Target, a DUF4430 domain-containing protein from Absicoccus: MLNAKAESTAYKVITQDDIDVQTATVTNNGITIKLWKSGHVVNANIRQSGTVSKSGYNSGLATIPEGFRPIEQQLIYYTGIAGSSANGNGKWYIDTDGSVGDFSNTTGSIERNASATWITN

Starting nanobody (VHH), numbered sequentially along the chain: QVQLQESGGGLVAAGGSLRLSCAASGNLSLFLVLGWYRQAPGKERELVASITFKDKTNYADSVKGRFTISRDNAKNTVYLAMASLKPEDTAVYYCAAATDLFGSWLPSDESDYDYWGQGTQVTVSS

Co-folded model of the target and the binder:
């Protein structure tokens, strides 16, 4: 440990509680988002299945809970899961207010996944 | 793969109005941002107006209150309505689209735009 002259302004002692992992799961409209947070870092695993009726932007898929929301907008590129040629590549959009949407290149029956990491407050 | 084609340019007297159209060959609702840029002879290309997938608009100060960007996803078309035109609005106008914005939702950096039209000339006579 450094002497206190610079230490009180330069760094913070990290304890076990500062690195504990908080989790959350969001399930809505065929999307499941599993979240792990340690400090300001969030890892997300995202799965989506069901039917997409419109290609383009589809809003209102889910809402990331407070405490897990990104500080900047996220684009999360996904691929289709094996066994469905209707799944195209595309991306999920996550806003800083936690809203989740989908930029779908296709319609019909889908099964998609991806993971992502972002910074939260 | 996406093609953008501008139309509606031409010669117009100062104080007049003009509407530019940009037809897209792909699904317009897949783009995060659509924009109009312009380039006058001997000048750098500059952002005129942009519209996001959430319909948030942004305008250059020089055109605020005179120009309006809009889009019609059903027609795969983005528009620029120009009113109270001035000789300094004379330029080639380019339609542009971005599918990925690297960390910003109000991009003025033209390198963020993936697709560009060939441009349409607007000439405003004094």
């Amino acid at each position: 440990m450094l002497n206190a002259k610079a230490e009180s302004t330069a760094y913070k002692v990290i304890t076990q509680d500062d690195i504990d992992v908080q989790t959350a799961t969001v399930t809505n409209n065929g999307i499941t988002i599993k979240l792990w947070k340690s400090g300001h870092v969030v890892n997300a695993n995202i799965r989506q299945s069901g039917t997409v009726s419109k290609s383009g932007y589809n809003s209102g898929l889910a809402t990331i809970p407070e405490g897990f929301r990104p500080i900047e907008q996220q684009l999360i590129y996904y691929t289709g899961i094996a066994g469905s040629s209707a799944n195209g590549n595309g991306k999920w959009y996550i806003d800083t207010d936690g809203s989740v949407g989908d930029f779908s290149n296709t319609t019909g029956s889908i099964e998609r996944n991806a993971s992502a990491t972002w910074i939260t407050n | 793969q996406v093609q953008l084609q501008e139309s509606g340019g031409g010669l117009v007297a100062a104080g007049g109005s003009l509407r530019l159209s940009c037809a897209a060959s792909g699904n317009l609702s897949l783009f995060l941002v659509l924009g109009w840029y312009r380039q006058a002879p001997g000048k750098e290309r500059e952002l005129v107006a942009s519209i996001t997938f959430k319909d948030k608009t942004n305008y250059a100060d020089s055109v605020k209150g005179r120009f309006t960007i809009s889009r019609d996803n059903a027609k795969n078309t983005v528009y620029l309505a120009m009113a109270s035109l001035k000789p300094e609005d004379t330029a080639v106008y380019y339609c542009a689209a971005a599918t990925d914005l690297f960390g910003s939702w109000l991009p003025s950096d033209e390198s963020d735009y993936d697709y560009w039209g060939q441009g349409t000339q607007v000439t405003v006579s004094s």

All structures and binding effects here were predicted by computation, not measured.

## Design 1: L30N, F53V, T99P, D100F

Following these four swaps, the binder was predicted to bind far less tightly than the starting design, the first baseline. Originally, binder L30 lay against target G56 and N105, and binder F53 against target Y57, Y93 and F103. Binder T99 made a backbone hydrogen bond to target K91, while binder D100 hydrogen-bonded to target Y77. The variant could not be placed reliably, and no swap could be singled out.

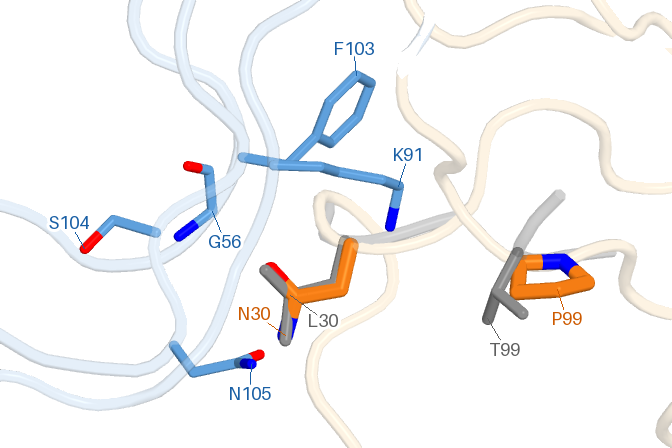
L30N and T99P overlaid on the baseline pose, with old side chains gray, new ones orange, and target G56, K91, F103 and N105 blue. In every panel, a dashed line is a polar contact in that particular model; a bond that most other predictions lack is treated as absent in the text.

## Design 2: S29G, S108K

S29G with S108K was modelled as roughly affinity-neutral. Binder position 29, in CDR1, kept its backbone-to-backbone hydrogen bond with target Y57, an interaction that needs no side chain. Binder position 108, in CDR3, had no lasting contact as serine or lysine. Neither swap was kept.

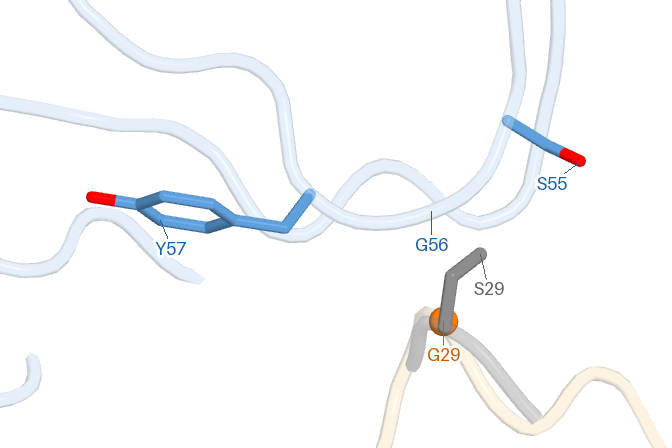
S29G beside target S55, G56 and Y57.

## Design 3: F31Y, F53Q

For F31Y with F53Q, binding was expected to be far weaker than the baseline's. Binder F31, in CDR1, had only grazed target F103, whereas binder F53, in CDR2, had met the target's aromatic patch. Polar glutamine probably suited those rings poorly, although no dependable pose emerged to confirm this.

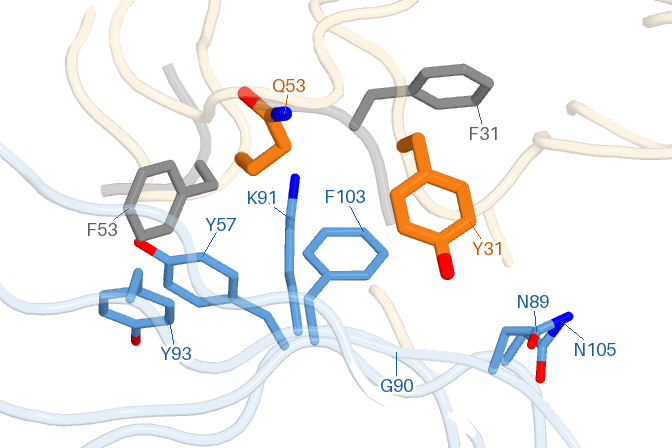
F53Q and F31Y with target Y57, K91, Y93 and F103.

## Design 4: S29T, L30S, F53T, T99I

With these swaps, the binder was predicted to hold the target much less tightly. Small polar side chains replaced binder L30 and F53, plausibly giving up packing against target G56 and N105 and the aromatic patch. The pose was uncertain, leaving the fate of the backbone hydrogen bonds at binder positions 29 and 99 unknown.

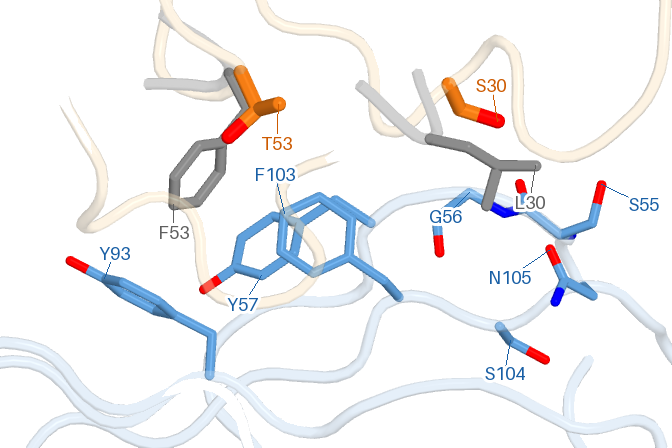
L30S and F53T overlaid on the baseline pose, near target G56, Y57, Y93, F103 and N105.

## Design 5: T99D, L101M

The CDR3 pair T99D and L101M was computed to be about affinity-neutral. Binder D99 retained the backbone hydrogen bond to target K91. Binder L101 had just brushed target L75, while the longer methionine lay along target Q73, Q74 and L75, and binder L30 also reached target F103. The extra contact brought no clear benefit, so the baseline stood.

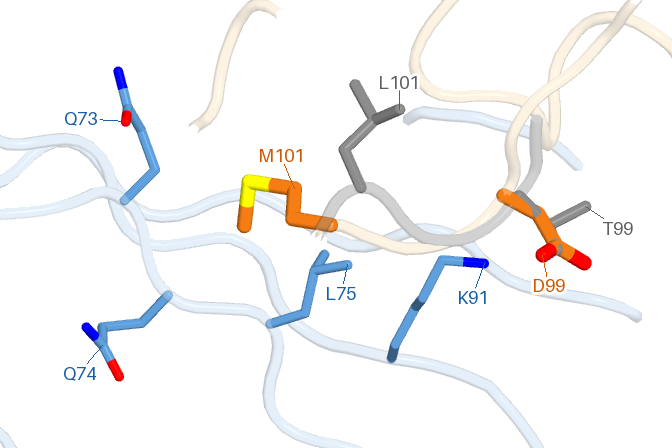
L101M and T99D with target Q73, Q74, L75 and K91.

## Design 6: F53L

For F53L alone, predicted binding was far weaker than the baseline's. Leucine is hydrophobic but lacks the flat ring that had met target Y57, Y93 and F103, and the variant had no reliable placement. This suggested that the patch needed phenylalanine's size or aromatic character as well as its hydrophobicity.

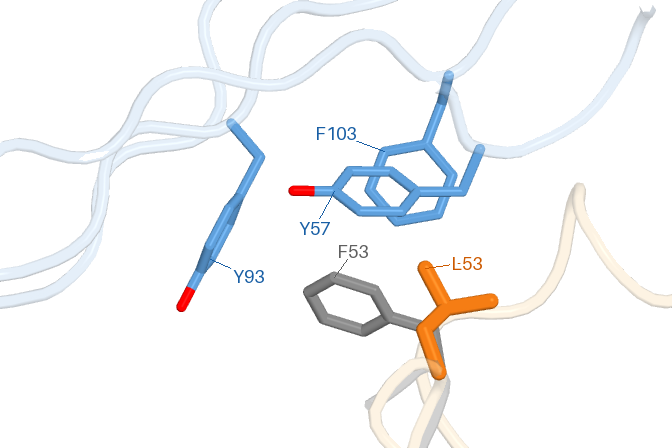
F53L overlaid on the baseline pose, with target Y57, Y93 and F103.

## Design 7: L28S, D55G, P107L, D112E

After these swaps, spread over all three CDRs, the binder was predicted to bind far less tightly. None of the original residues had touched the target consistently, and the new pose was unresolved, so contacts did not explain the loss. Altered loop shape was one possibility.

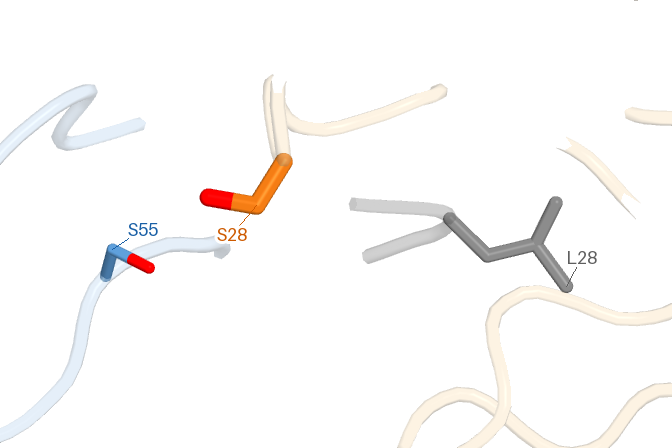
L28S overlaid on the baseline pose, near target S55.

## Design 8: L32P

L32P was modelled as an affinity-reducing swap. Binder L32, in CDR1, had rested against target L75 and F103, a good hydrophobic match. Proline has less reach and restricts the backbone, and either could have mattered, but the variant's placement was too uncertain to tell.

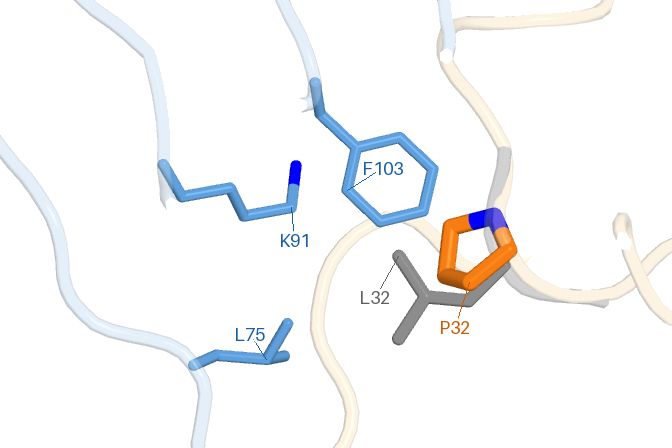
L32P with target L75, K91 and F103.

## Design 9: N27Q, L30N, F53I, K54L

For this variant, we expected much weaker binding than the baseline's. Binder N27 had hydrogen-bonded to target S55, and binder K54 had formed a salt bridge with target D95, which leucine cannot do. No trustworthy pose was found. Because binder L30 and F53 changed too, the value of those polar contacts remained open.

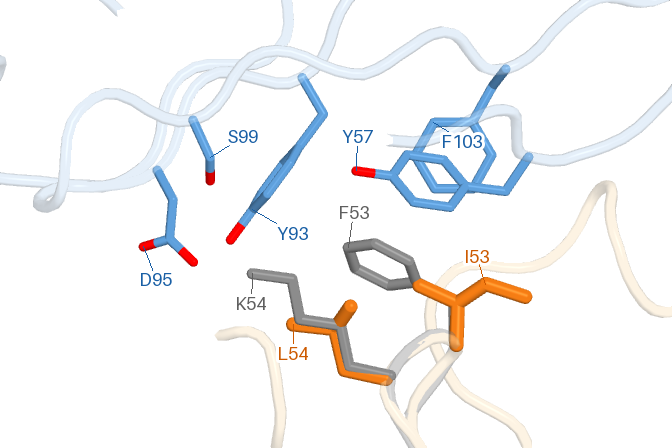
K54L and F53I overlaid on the baseline pose, with target Y57, Y93, D95 and F103.

## Design 10: F53W

Following F53W, the binder was predicted to bind less tightly, though the loss was milder than with leucine. Keeping an aromatic ring may have partly satisfied target Y57, Y93 and F103, with the bulkier indole fitting less well than phenylalanine. The new contacts could not be established.

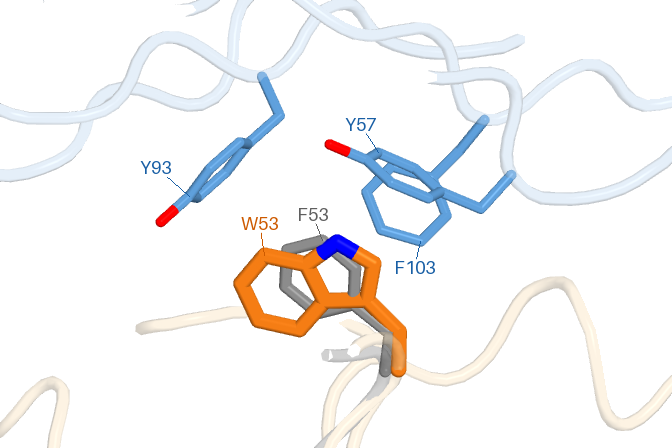
F53W with target Y57, Y93 and F103.

## Design 11: F53P

F53P was computed to be strongly affinity-reducing. Proline removed the aromatic ring that had faced target Y57, Y93 and F103, and the complex had no well-defined pose. Backbone strain in CDR2 may have contributed, but F53L had suggested that losing the ring was enough.

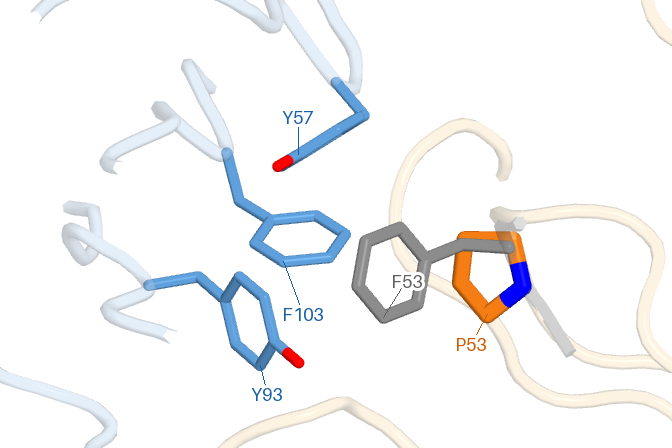
F53P overlaid on the baseline pose, with target Y57, Y93 and F103.

## Design 12: F53M, K54A, D100V, W105F

With these swaps, expected binding was far weaker than the baseline's. Binder W105, in CDR3, had lain against target Q73 and Y93 and hydrogen-bonded to that glutamine; phenylalanine is smaller and lacks the indole NH. The other swaps removed the groups that had met the aromatic patch, target D95 and target Y77. The pose was unreliable, and the losses could not be separated.

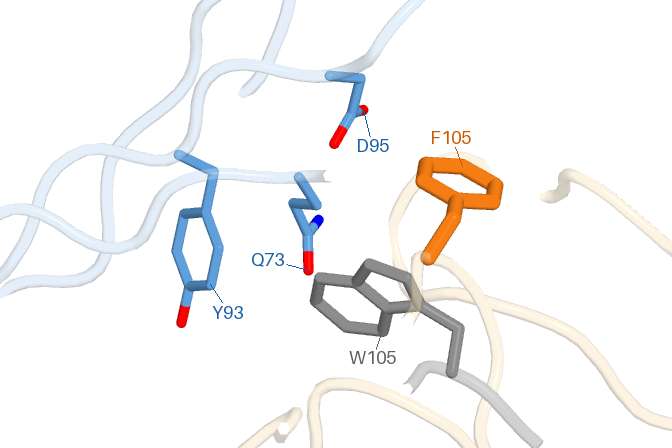
W105F with target Q73, Y93 and D95.

## Design 13: F31L

After F31L, the binder was predicted to bind less tightly. Binder F31 had made only glancing contact with target F103, and the variant could not be positioned with confidence, so contacts explained little. An aromatic ring here may have supported the shape of CDR1.

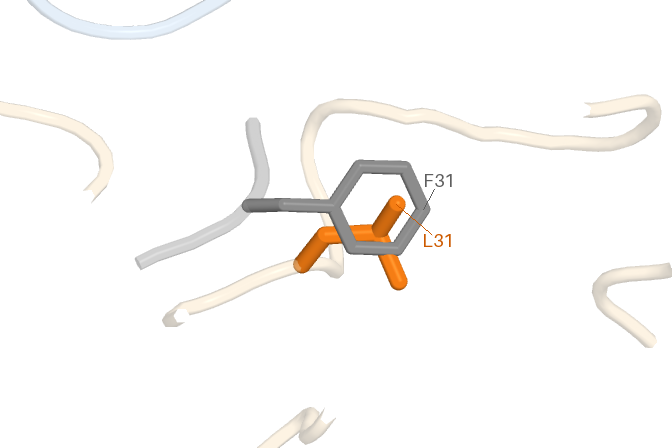
F31L, with no target residue near enough to draw.

## Design 14: S29D

S29D was modelled as affinity-enhancing and became the new baseline. Binder D29 kept serine's backbone hydrogen bond with target Y57, added another to that residue's backbone, and settled against target G56 and Y57. It also formed a salt bridge with target K54. That charge pairing, unavailable to serine or glycine, probably helped.

Elsewhere, binder L30 gained contact with target F103, and binder L101 with target Q73. Binder T99 lost its hydrogen bond to target K91, and binder D100 its packing against target Y77.

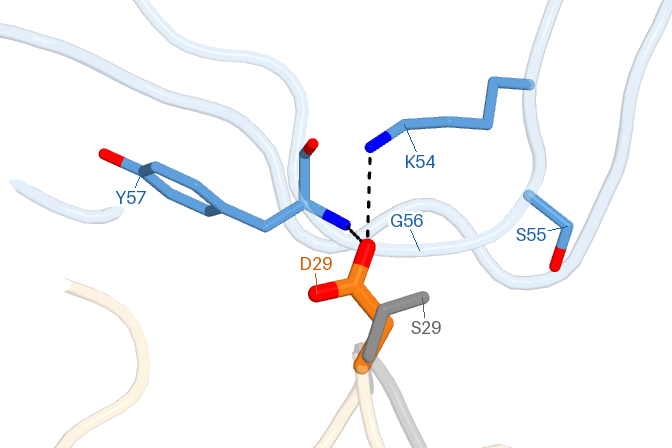
S29D with target K54, S55, G56 and Y57.

## Design 15: T99D, L101A

For T99D with L101A, predicted binding was stronger than the baseline's, and both were kept. Binder T99 had by now only skimmed target L75, Y77 and K91, and aspartate restored the backbone hydrogen bond to that lysine. Binder A101 gave up leucine's packing against target Q73 and L75, merely brushing the latter, while binder W105 gained contact with target L75. Alanine may have made room for the tryptophan, which would fit the lack of gain with methionine in design 5, but neither swap was tested alone.

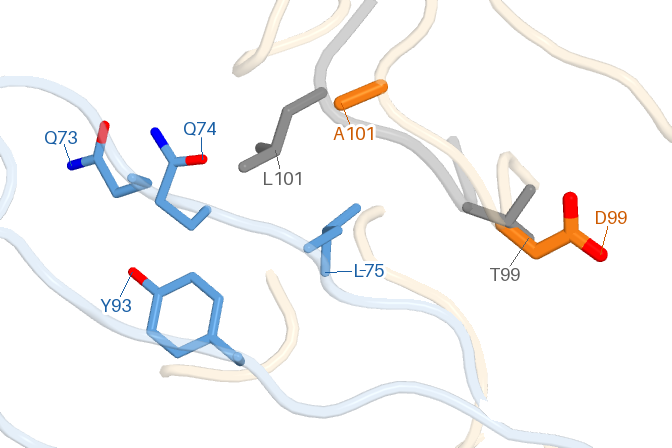
T99D and L101A with target Q73, Q74, L75 and Y93.

## Design 16: F102P, S104G, P107F, D112E

Following these CDR3 swaps, the binder was predicted to bind more tightly, and all four joined the baseline. None of the positions had a persistent target contact before or after, so contacts did not account for the gain. Moving a proline and adding a glycine might have favored a useful loop shape.

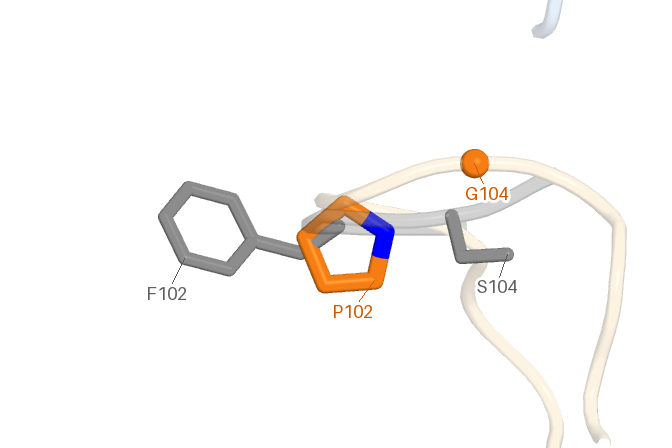
F102P and S104G, with no target residue close enough to show.

## Design 17: L30M, F31I, D99I, D100H

This variant was computed to be strongly affinity-reducing and was dropped. Binder M30 left target G56, spread over target G90, K91, F103 and N105, and made a backbone hydrogen bond to that lysine. Binder I99 formed backbone hydrogen bonds to target Y77 and K91, which the aspartate had only grazed in the latest baseline. Binder position 31 still just brushed target F103.

However, binder H100 lacked aspartate's hydrogen bond to target Y77, and binder N27 lost its bonds to target S55. Binder D29 gained a hydrogen bond to that serine but lost its salt bridge with target K54. These losses, perhaps with that of the ring at binder position 31, apparently outweighed the new contacts.

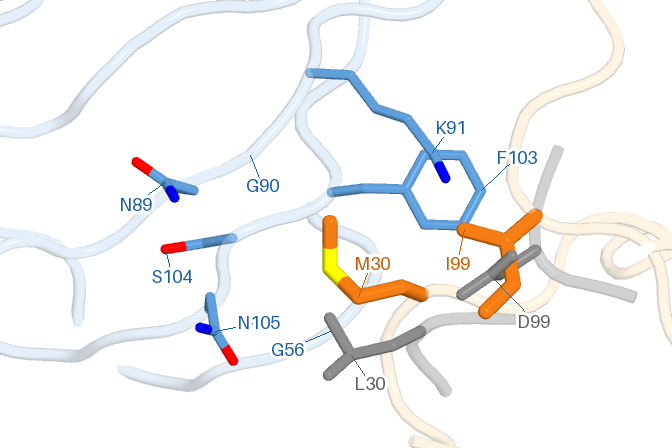
L30M and D99I with target G56, G90, K91, F103 and N105.

## Design 18: F31Y

For F31Y alone, binding was expected to be stronger than the baseline's, and the swap was kept. Like phenylalanine, tyrosine only grazed target F103, but binder W105 gained contact with target E72 and a hydrogen bond to the backbone of target Q73. The benefit therefore seemed indirect. It also pointed to F53Q as the likelier problem in design 3, although the baseline had since changed.

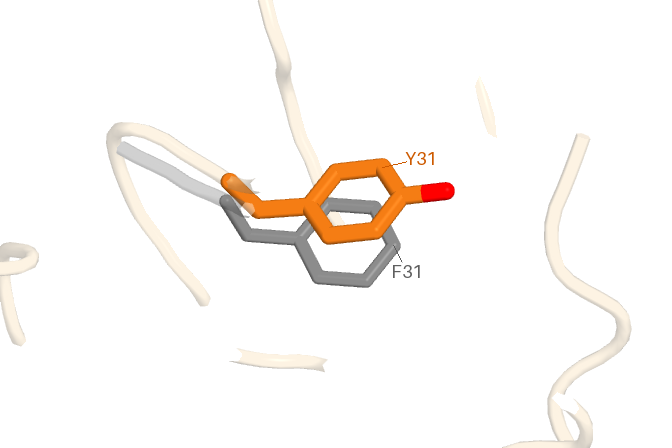
F31Y, with no target residue within drawing range.

## The resulting binder

Design 18 was the best overall, with a confidently modelled interface and predicted binding far stronger than the starting design's. It carried S29D, F31Y, T99D, L101A, F102P, S104G, P107F and D112E.

Final sequence: QVQLQESGGGLVAAGGSLRLSCAASGNLDLYLVLGWYRQAPGKERELVASITFKDKTNYADSVKGRFTISRDNAKNTVYLAMASLKPEDTAVYYCAAADDAPGGWLFSDESEYDYWGQGTQVTVSS

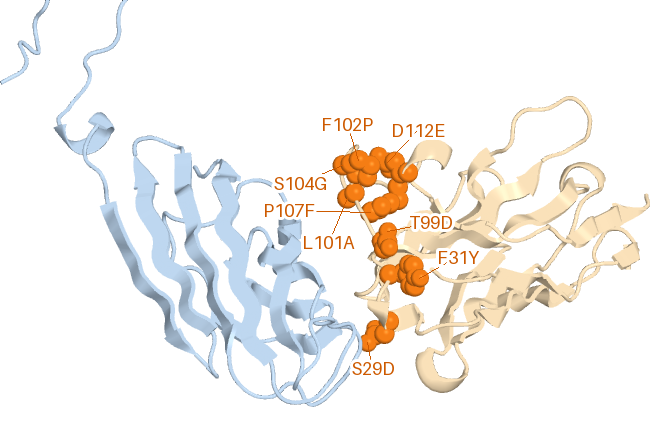
The final complex, with the target pale blue, the binder pale orange and side chains that differ from the start as orange spheres.

## What the predictions favored

The clearest preference was for phenylalanine at binder position 53, against target Y57, Y93 and F103. Further packing came from binder L32 against target L75 and F103, binder L30 against target G56, and binder W105 across target E72, Q73, L75 and Y93.

Around this core, the favored design paired charges: binder D29 with target K54, and binder K54 with target D95. Binder N27 and D100 supplied hydrogen bonds to target S55 and Y77, respectively. Binder positions 27, 30, 54, 100 and 105 were never swapped alone, so their requirements were less certain.

The predictions also favored an aromatic residue at binder position 31, preferably tyrosine, and the D99 and A101 pair in CDR3. They argued against replacing binder F53, putting proline at binder position 32, trading established polar contacts for extra packing, or assuming that loop residues without target contacts were free to change.